# Reading a nanobody interface on a TerB family protein

A phenylalanine juts from one helix of the target, a TerB family tellurite resistance protein from a Marinimicrobia bacterium. We change a nanobody that sits over it, comparing each variant with the parent, the best design so far. All structures and binding outcomes here are computed, and none has been checked by experiment.

Target sequence: MREAHDWVEKTLFILFSYAHITDWELADSERSLIQSKTRYIFKHINGDLKKYPSDIIEKKMVKAYQYWNEVKEDSVDEVLSELQAISSEIVSQNWFNSDFAEKLIEFLAEIAKADGVVLESEKFTLVDLANLWKVKPHL

Starting nanobody: QVQLQESGGGLVQAGGSLRLSCAVSGITVSNTPMYWYRQAPGKQRELVAIIGPTGITYYADSAKGRFTISRDNTKNTVYLQMDNLKPEDTAVYYCNAVIFKREYWGQGTQVTVSS

Predicted starting complex, target first:
Amino acid sequence: MREAHDWVEKTLFILFSYAHITDWELADSERSLIQSKTRYIFKHINGDLKKYPSDIIEKKMVKAYQYWNEVKEDSVDEVLSELQAISSEIVSQNWFNSDFAEKLIEFLAEIAKADGVVLESEKFTLVDLANLWKVKPHL
Amino acid sequence: QVQLQESGGGLVQAGGSLRLSCAVSGITVSNTPMYWYRQAPGKQRELVAIIGPTGITYYADSAKGRFTISRDNTKNTVYLQMDNLKPEDTAVYYCNAVIFKREYWGQGTQVTVSS
């Protein structure tokens, strides 16, 4: 049974799933990009960063990566299943609005571009996600 | 490990219909986009249709109105229903998935449309 995860960690699970993770390593550019997006996500969900320890963003990234890694250790299909579950559940959160959903789509597009290769399949995956979140993909 | 196996190809007269099947193992077909591509002799491989996890679909212009992509989650199988077939549809048809930037392809099934 997996440990319960908060919504910053679950939202980061989505971001990690779109990053190109090979041999359990993130590229430096992907790590930096995810860090900046984590600050935005955390602030949107929890409010002012000043109210939290200075290392809160790094702690959330570490915890979210551990979460993603634990699921991946079960199987690739389990990561896909968890991703679909999180992407569906997030819609019901009172802080999840269309502006945030569109921003998140933009983040995922940026992450997909950061690893250097953008496939038509990645583009369609984002269109499908935008449909689930009832927003325009702006791709 | 992810495996894709196409079937249902064959020889058909122009105006006829075929249904292609892609049996999938190693992943759940509703968890990732699934694709049909085709390649005619001497031509580049081209996209035909996509079905996404939510069920949203996309069709290349050459397929619109004649082809329908679908899936049966209980059989973990993706289908391509091809109606009003034309000689130009003659090709090897491939099932495809892309997971974490890895491409998975079936062996292909030949569709031949005679005039």

Numbering runs sequentially along each chain and follows no antibody scheme. Changes are always in the binder.

## 1. P53->V

Q: Is P53->V predicted to make a tighter or a looser binder?

A: Much tighter, and it becomes the parent. In CDR2, proline rests against target D128, whereas valine makes a backbone hydrogen bond to it. Proline has no backbone NH, so supplying one may explain the gain. Binder I27 and I56 also reach target L80 and V127, respectively, while binder N31 loses its hydrogen bond to target D77.

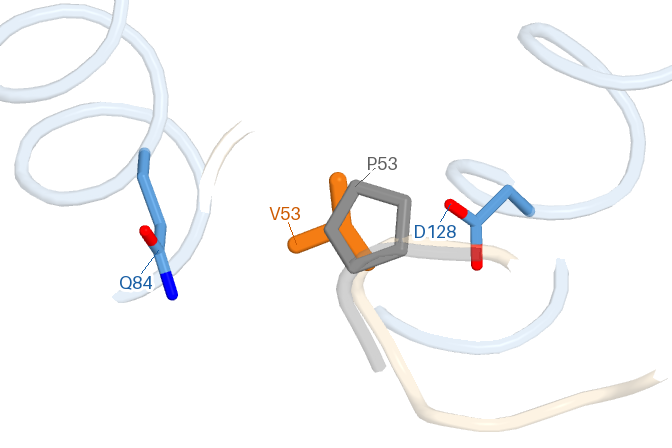
P53->V near target Q84 and D128, with the old side chain gray, the new one orange and target residues blue. Here and below, any dashes link polar atoms that lie close in one sampled model; the text counts only contacts that most of the models share.

## 2. N31->S

Q: What does N31->S do to predicted binding strength?

A: It falls sharply. Both side chains lie against target L80 from CDR1, so the contacts leave the drop unexplained.

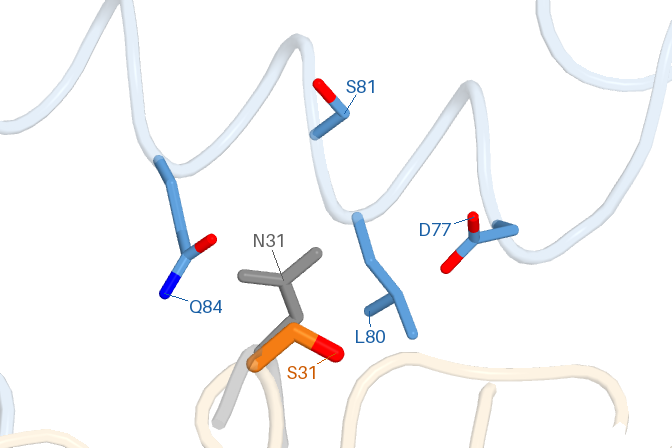
N31->S near target D77, L80, S81 and Q84.

## 3. K101->N

Q: How does K101->N affect the computed favourability of binding?

A: It goes down. The CDR3 lysine leans on target H20 and forms a salt bridge with D115. Short, neutral asparagine only grazes target H20 and L119, suggesting that charge or reach matters.

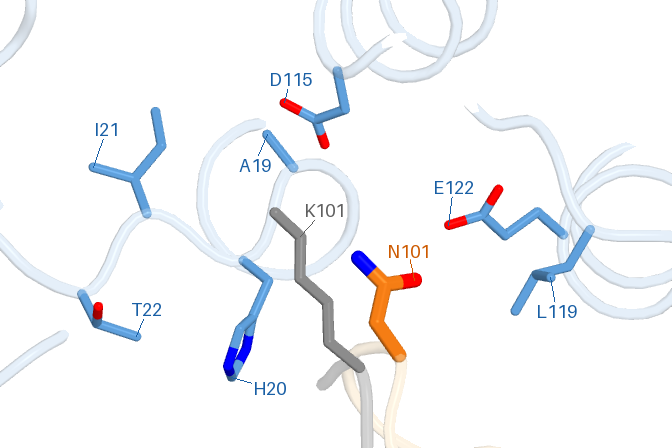
K101->N near target H20, D115, L119 and E122.

## 4. N31->H

Q: Is the N31->H variant predicted to be the better binder?

A: Yes, and it is carried forward. Histidine keeps asparagine's contact with target L80, adds S81 and hydrogen-bonds to D77. A ring that offers both surface and a donor seems to suit this partly polar patch. Binder I27 also shifts from target L80 to D77.

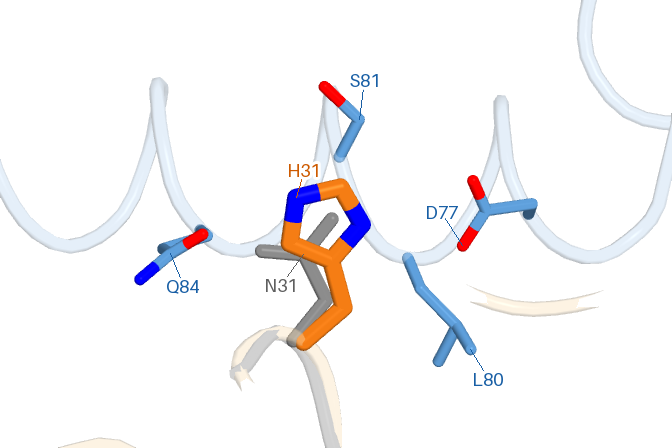
N31->H near target D77, L80, S81 and Q84.

## 5. Y35->T

Q: Which way, if any, does Y35->T move predicted binding?

A: It stays about level, so the parent stands. The CDR1 tyrosine touches target S121 and hydrogen-bonds to its backbone, while threonine hardly reaches it. New contacts from binder V98 and E103 to target L119 may compensate.

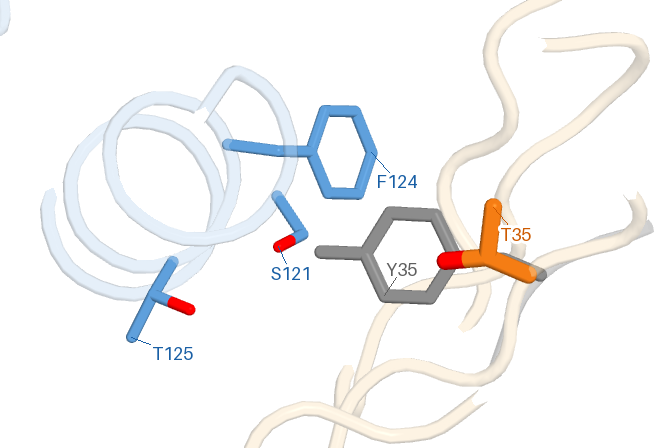
Y35->T near target S121, F124 and T125.

## 6. G52->Y

Q: Is G52->Y expected to tighten or loosen binding?

A: It loosens it greatly. The CDR2 glycine only brushes target F124 and D128, whereas tyrosine presses on both and on V127. However, binder P33 leaves target F124, and binder T54 loses its packing against target D128 and its hydrogen bond to N131. The ring probably crowds out its neighbours.

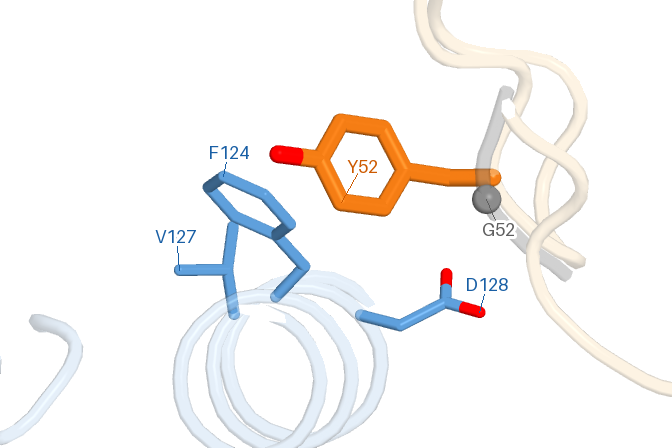
G52->Y near target F124, V127 and D128.

## 7. I50->Y

Q: What is the impact of I50->Y on modelled binding strength?

A: A large decrease. Either residue meets target F124 from CDR2, but with tyrosine, binder P33 and I56 lose that ring while Y35 and L47 gain it. The extra bulk appears to rearrange a snug hydrophobic cluster.

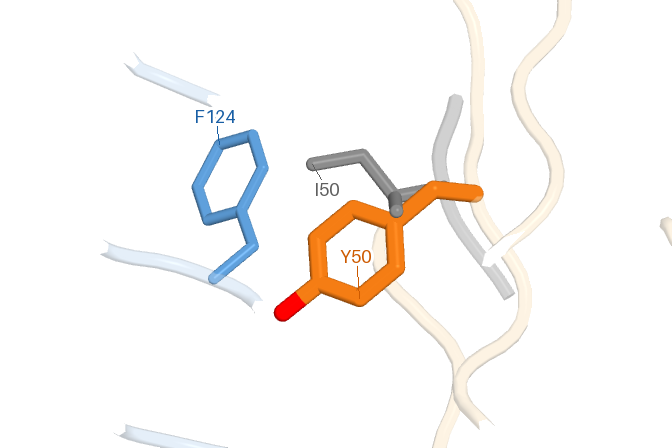
I50->Y beside target F124.

## 8. S30->Y

Q: How does the predicted favourability of binding respond to S30->Y?

A: It is essentially unaffected, and serine stays. Both residues merely skim target Q84, so this CDR1 position seems peripheral.

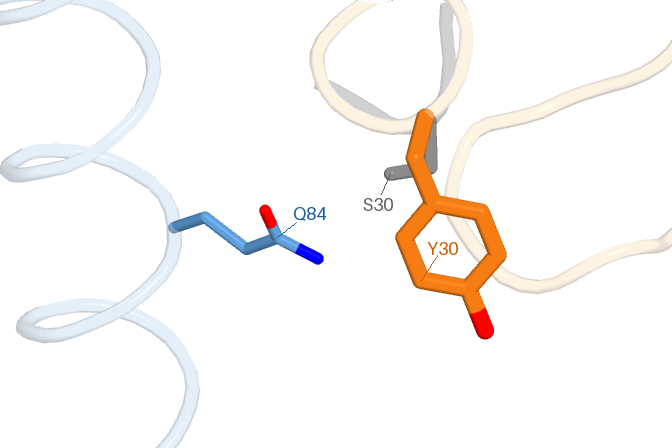
S30->Y beside target Q84.

## 9. I56->L

Q: Does the I56->L variant come out as the better predicted binder?

A: Yes, and it is the new parent. In CDR2, isoleucine touches target F124, V127, D128 and N131, while leucine keeps only F124. Leucine's different branching might fit the ring more comfortably, but the contacts do not account for the gain.

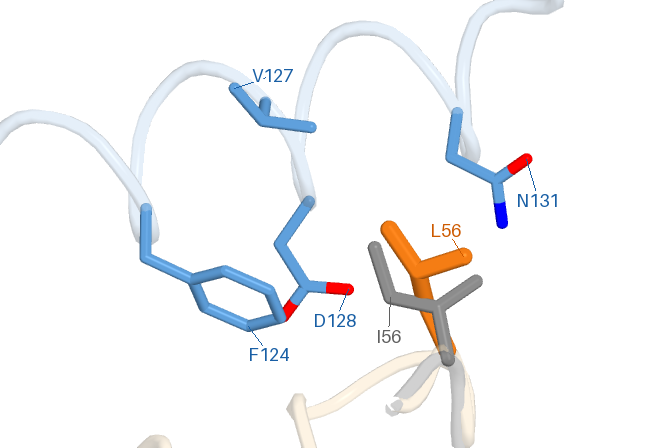
I56->L near target F124, V127, D128 and N131.

## 10. H31->I

Q: In what direction does H31->I move computed binding?

A: Downward. Isoleucine retains target L80 and S81 and adds Q84, but cannot make histidine's hydrogen bond to D77. Binder P33 also slips off target F124. Added hydrophobic contact apparently does not cover those losses.

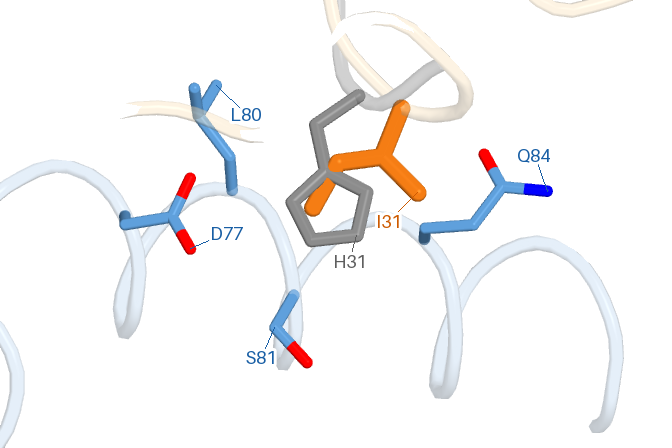
H31->I near target D77, L80, S81 and Q84.

## 11. T28->E

Q: Is the T28->E variant a tighter or a looser binder in the model?

A: Looser. The CDR1 threonine hydrogen-bonds to target D77 through both backbone and side chain. Glutamate keeps only the backbone bond and puts a negative charge near the aspartate, which likely repels it.

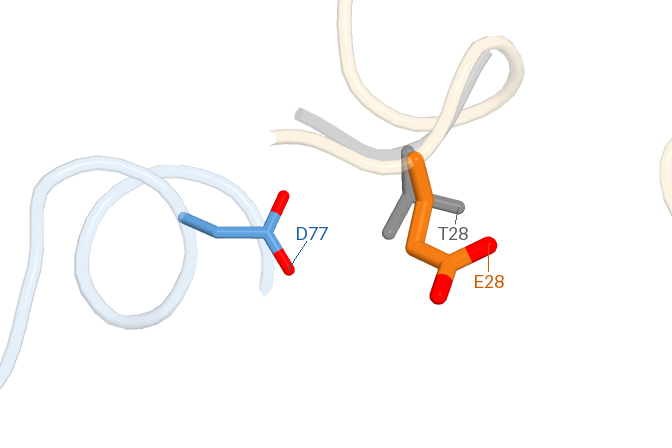
T28->E beside target D77.

## 12. Y35->N

Q: What happens to expected binding strength with Y35->N?

A: Very little, and tyrosine stays. Asparagine gives up the hydrogen bond to target S121 and scarcely touches it, while binder H31 gains a bond to target Q84. As with threonine, adjustments elsewhere seem to absorb the loss.

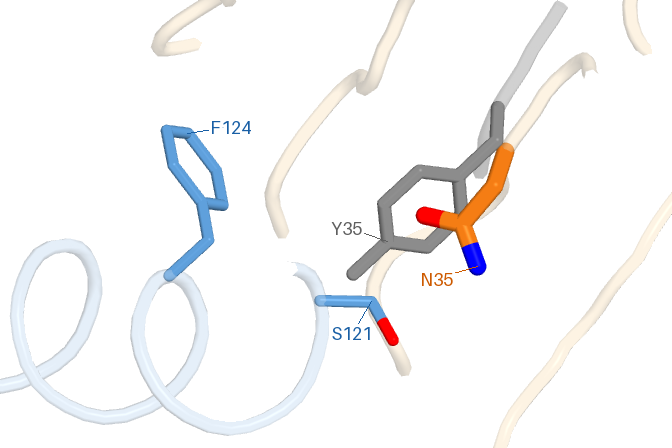
Y35->N near target S121 and F124.

## 13. I27->R

Q: How does I27->R alter the modelled favourability of binding?

A: It drops steeply. The CDR1 isoleucine sits against target D77, but arginine settles on L80 instead of forming a salt bridge. Binder F100 loses L80, and binder Y35 loses its bond to target S121. The long, charged side chain may disturb how the loops sit.

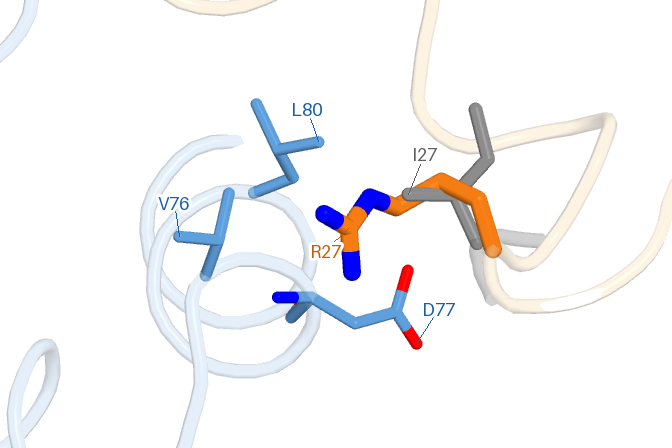
I27->R near target V76, D77 and L80.

## 14. K101->M

Q: Is K101->M predicted to give the better binder?

A: No, a worse one. In this parent, lysine lies along target H20 and E122, and its salt bridge is with E122. Methionine keeps both contacts but not the bridge. Together with the asparagine result, this points to the positive charge.

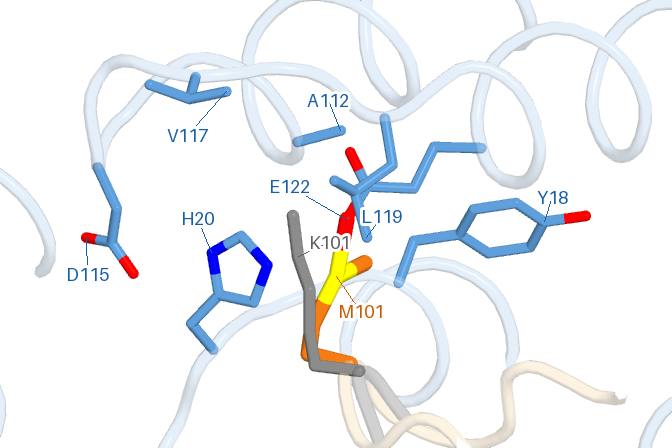
K101->M near target H20, D115 and E122.

## 15. P33->F

Q: Which way does P33->F shift predicted binding?

A: Far downward. The CDR1 proline touches target F124, and phenylalanine extends to T125 and D128 as well. Yet binder L56 loses F124, and binder T54 loses its bond to target N131. Again, a large ring seems to displace useful contacts.

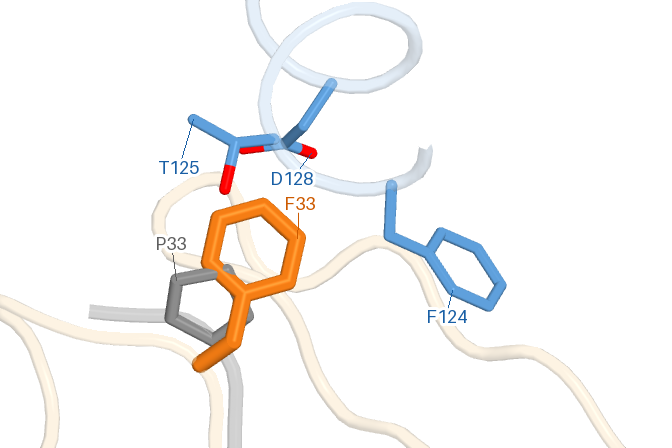
P33->F near target F124, T125 and D128.

## 16. T28->D

Q: Should we expect tighter or looser binding from T28->D?

A: Looser, by prediction. Like glutamate, aspartate keeps the backbone bond to target D77 and loses the side-chain one. Neither acid can normally donate a hydrogen bond as threonine's hydroxyl does, which plausibly explains both results.

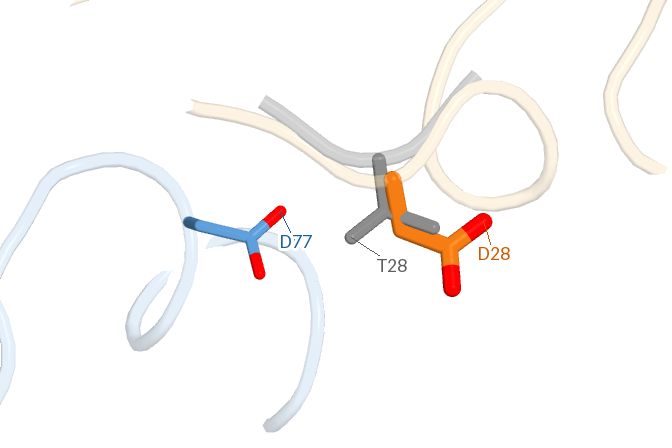
T28->D beside target D77.

## 17. I27->D

Q: What effect does I27->D have on computed binding strength?

A: It decreases greatly. Aspartate all but loses isoleucine's contact with target D77. Binder T28's backbone bond and H31's bond to D77 also go, as does binder V53's contact with target Q84. Since both charges fare badly here, a hydrophobic residue may help hold CDR1 in place.

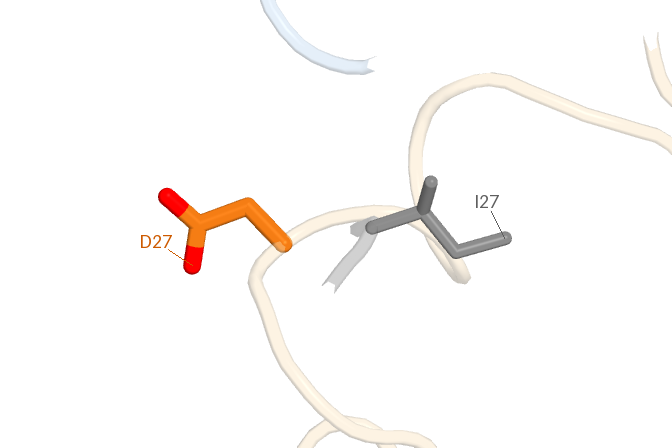
I27->D, with the old binder laid onto the new pose.

## What this target wants

The best design carries P53->V, N31->H and I56->L. It is predicted to bind far better than the start, with moderate confidence in the modelled interface.

Final nanobody: QVQLQESGGGLVQAGGSLRLSCAVSGITVSHTPMYWYRQAPGKQRELVAIIGVTGLTYYADSAKGRFTISRDNTKNTVYLQMDNLKPEDTAVYYCNAVIFKREYWGQGTQVTVSS

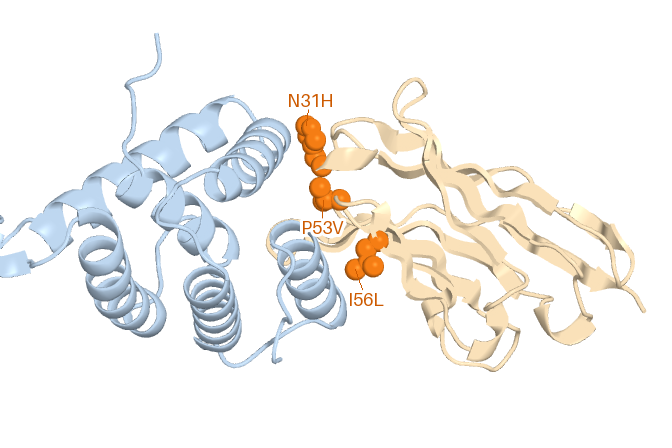
The final complex, with the target pale blue, the binder pale orange and side chains that differ from the start as orange spheres.

Around target F124, the predictions favor compact nonpolar residues: binder P33, I50 and L56, with glycine at 52. Avoid aromatic rings at 33, 50 and 52, even when they add contacts.

At the target's acids, the predictions favor donors and a positive charge. Binder T28 and H31 bond to target D77, the backbone of binder V53 and the polar T54 engage target D128, and binder K101 pairs with target E122. Avoid acids at 28, serine or isoleucine at 31, proline at 53 and neutral replacements at 101, and keep 27 hydrophobic.

Binder I99 and F100 cover the target's hydrophobic patch of V76, V79 and L80, though no variant tests them. Binder positions 30 and 35 appear tolerant of the changes tried.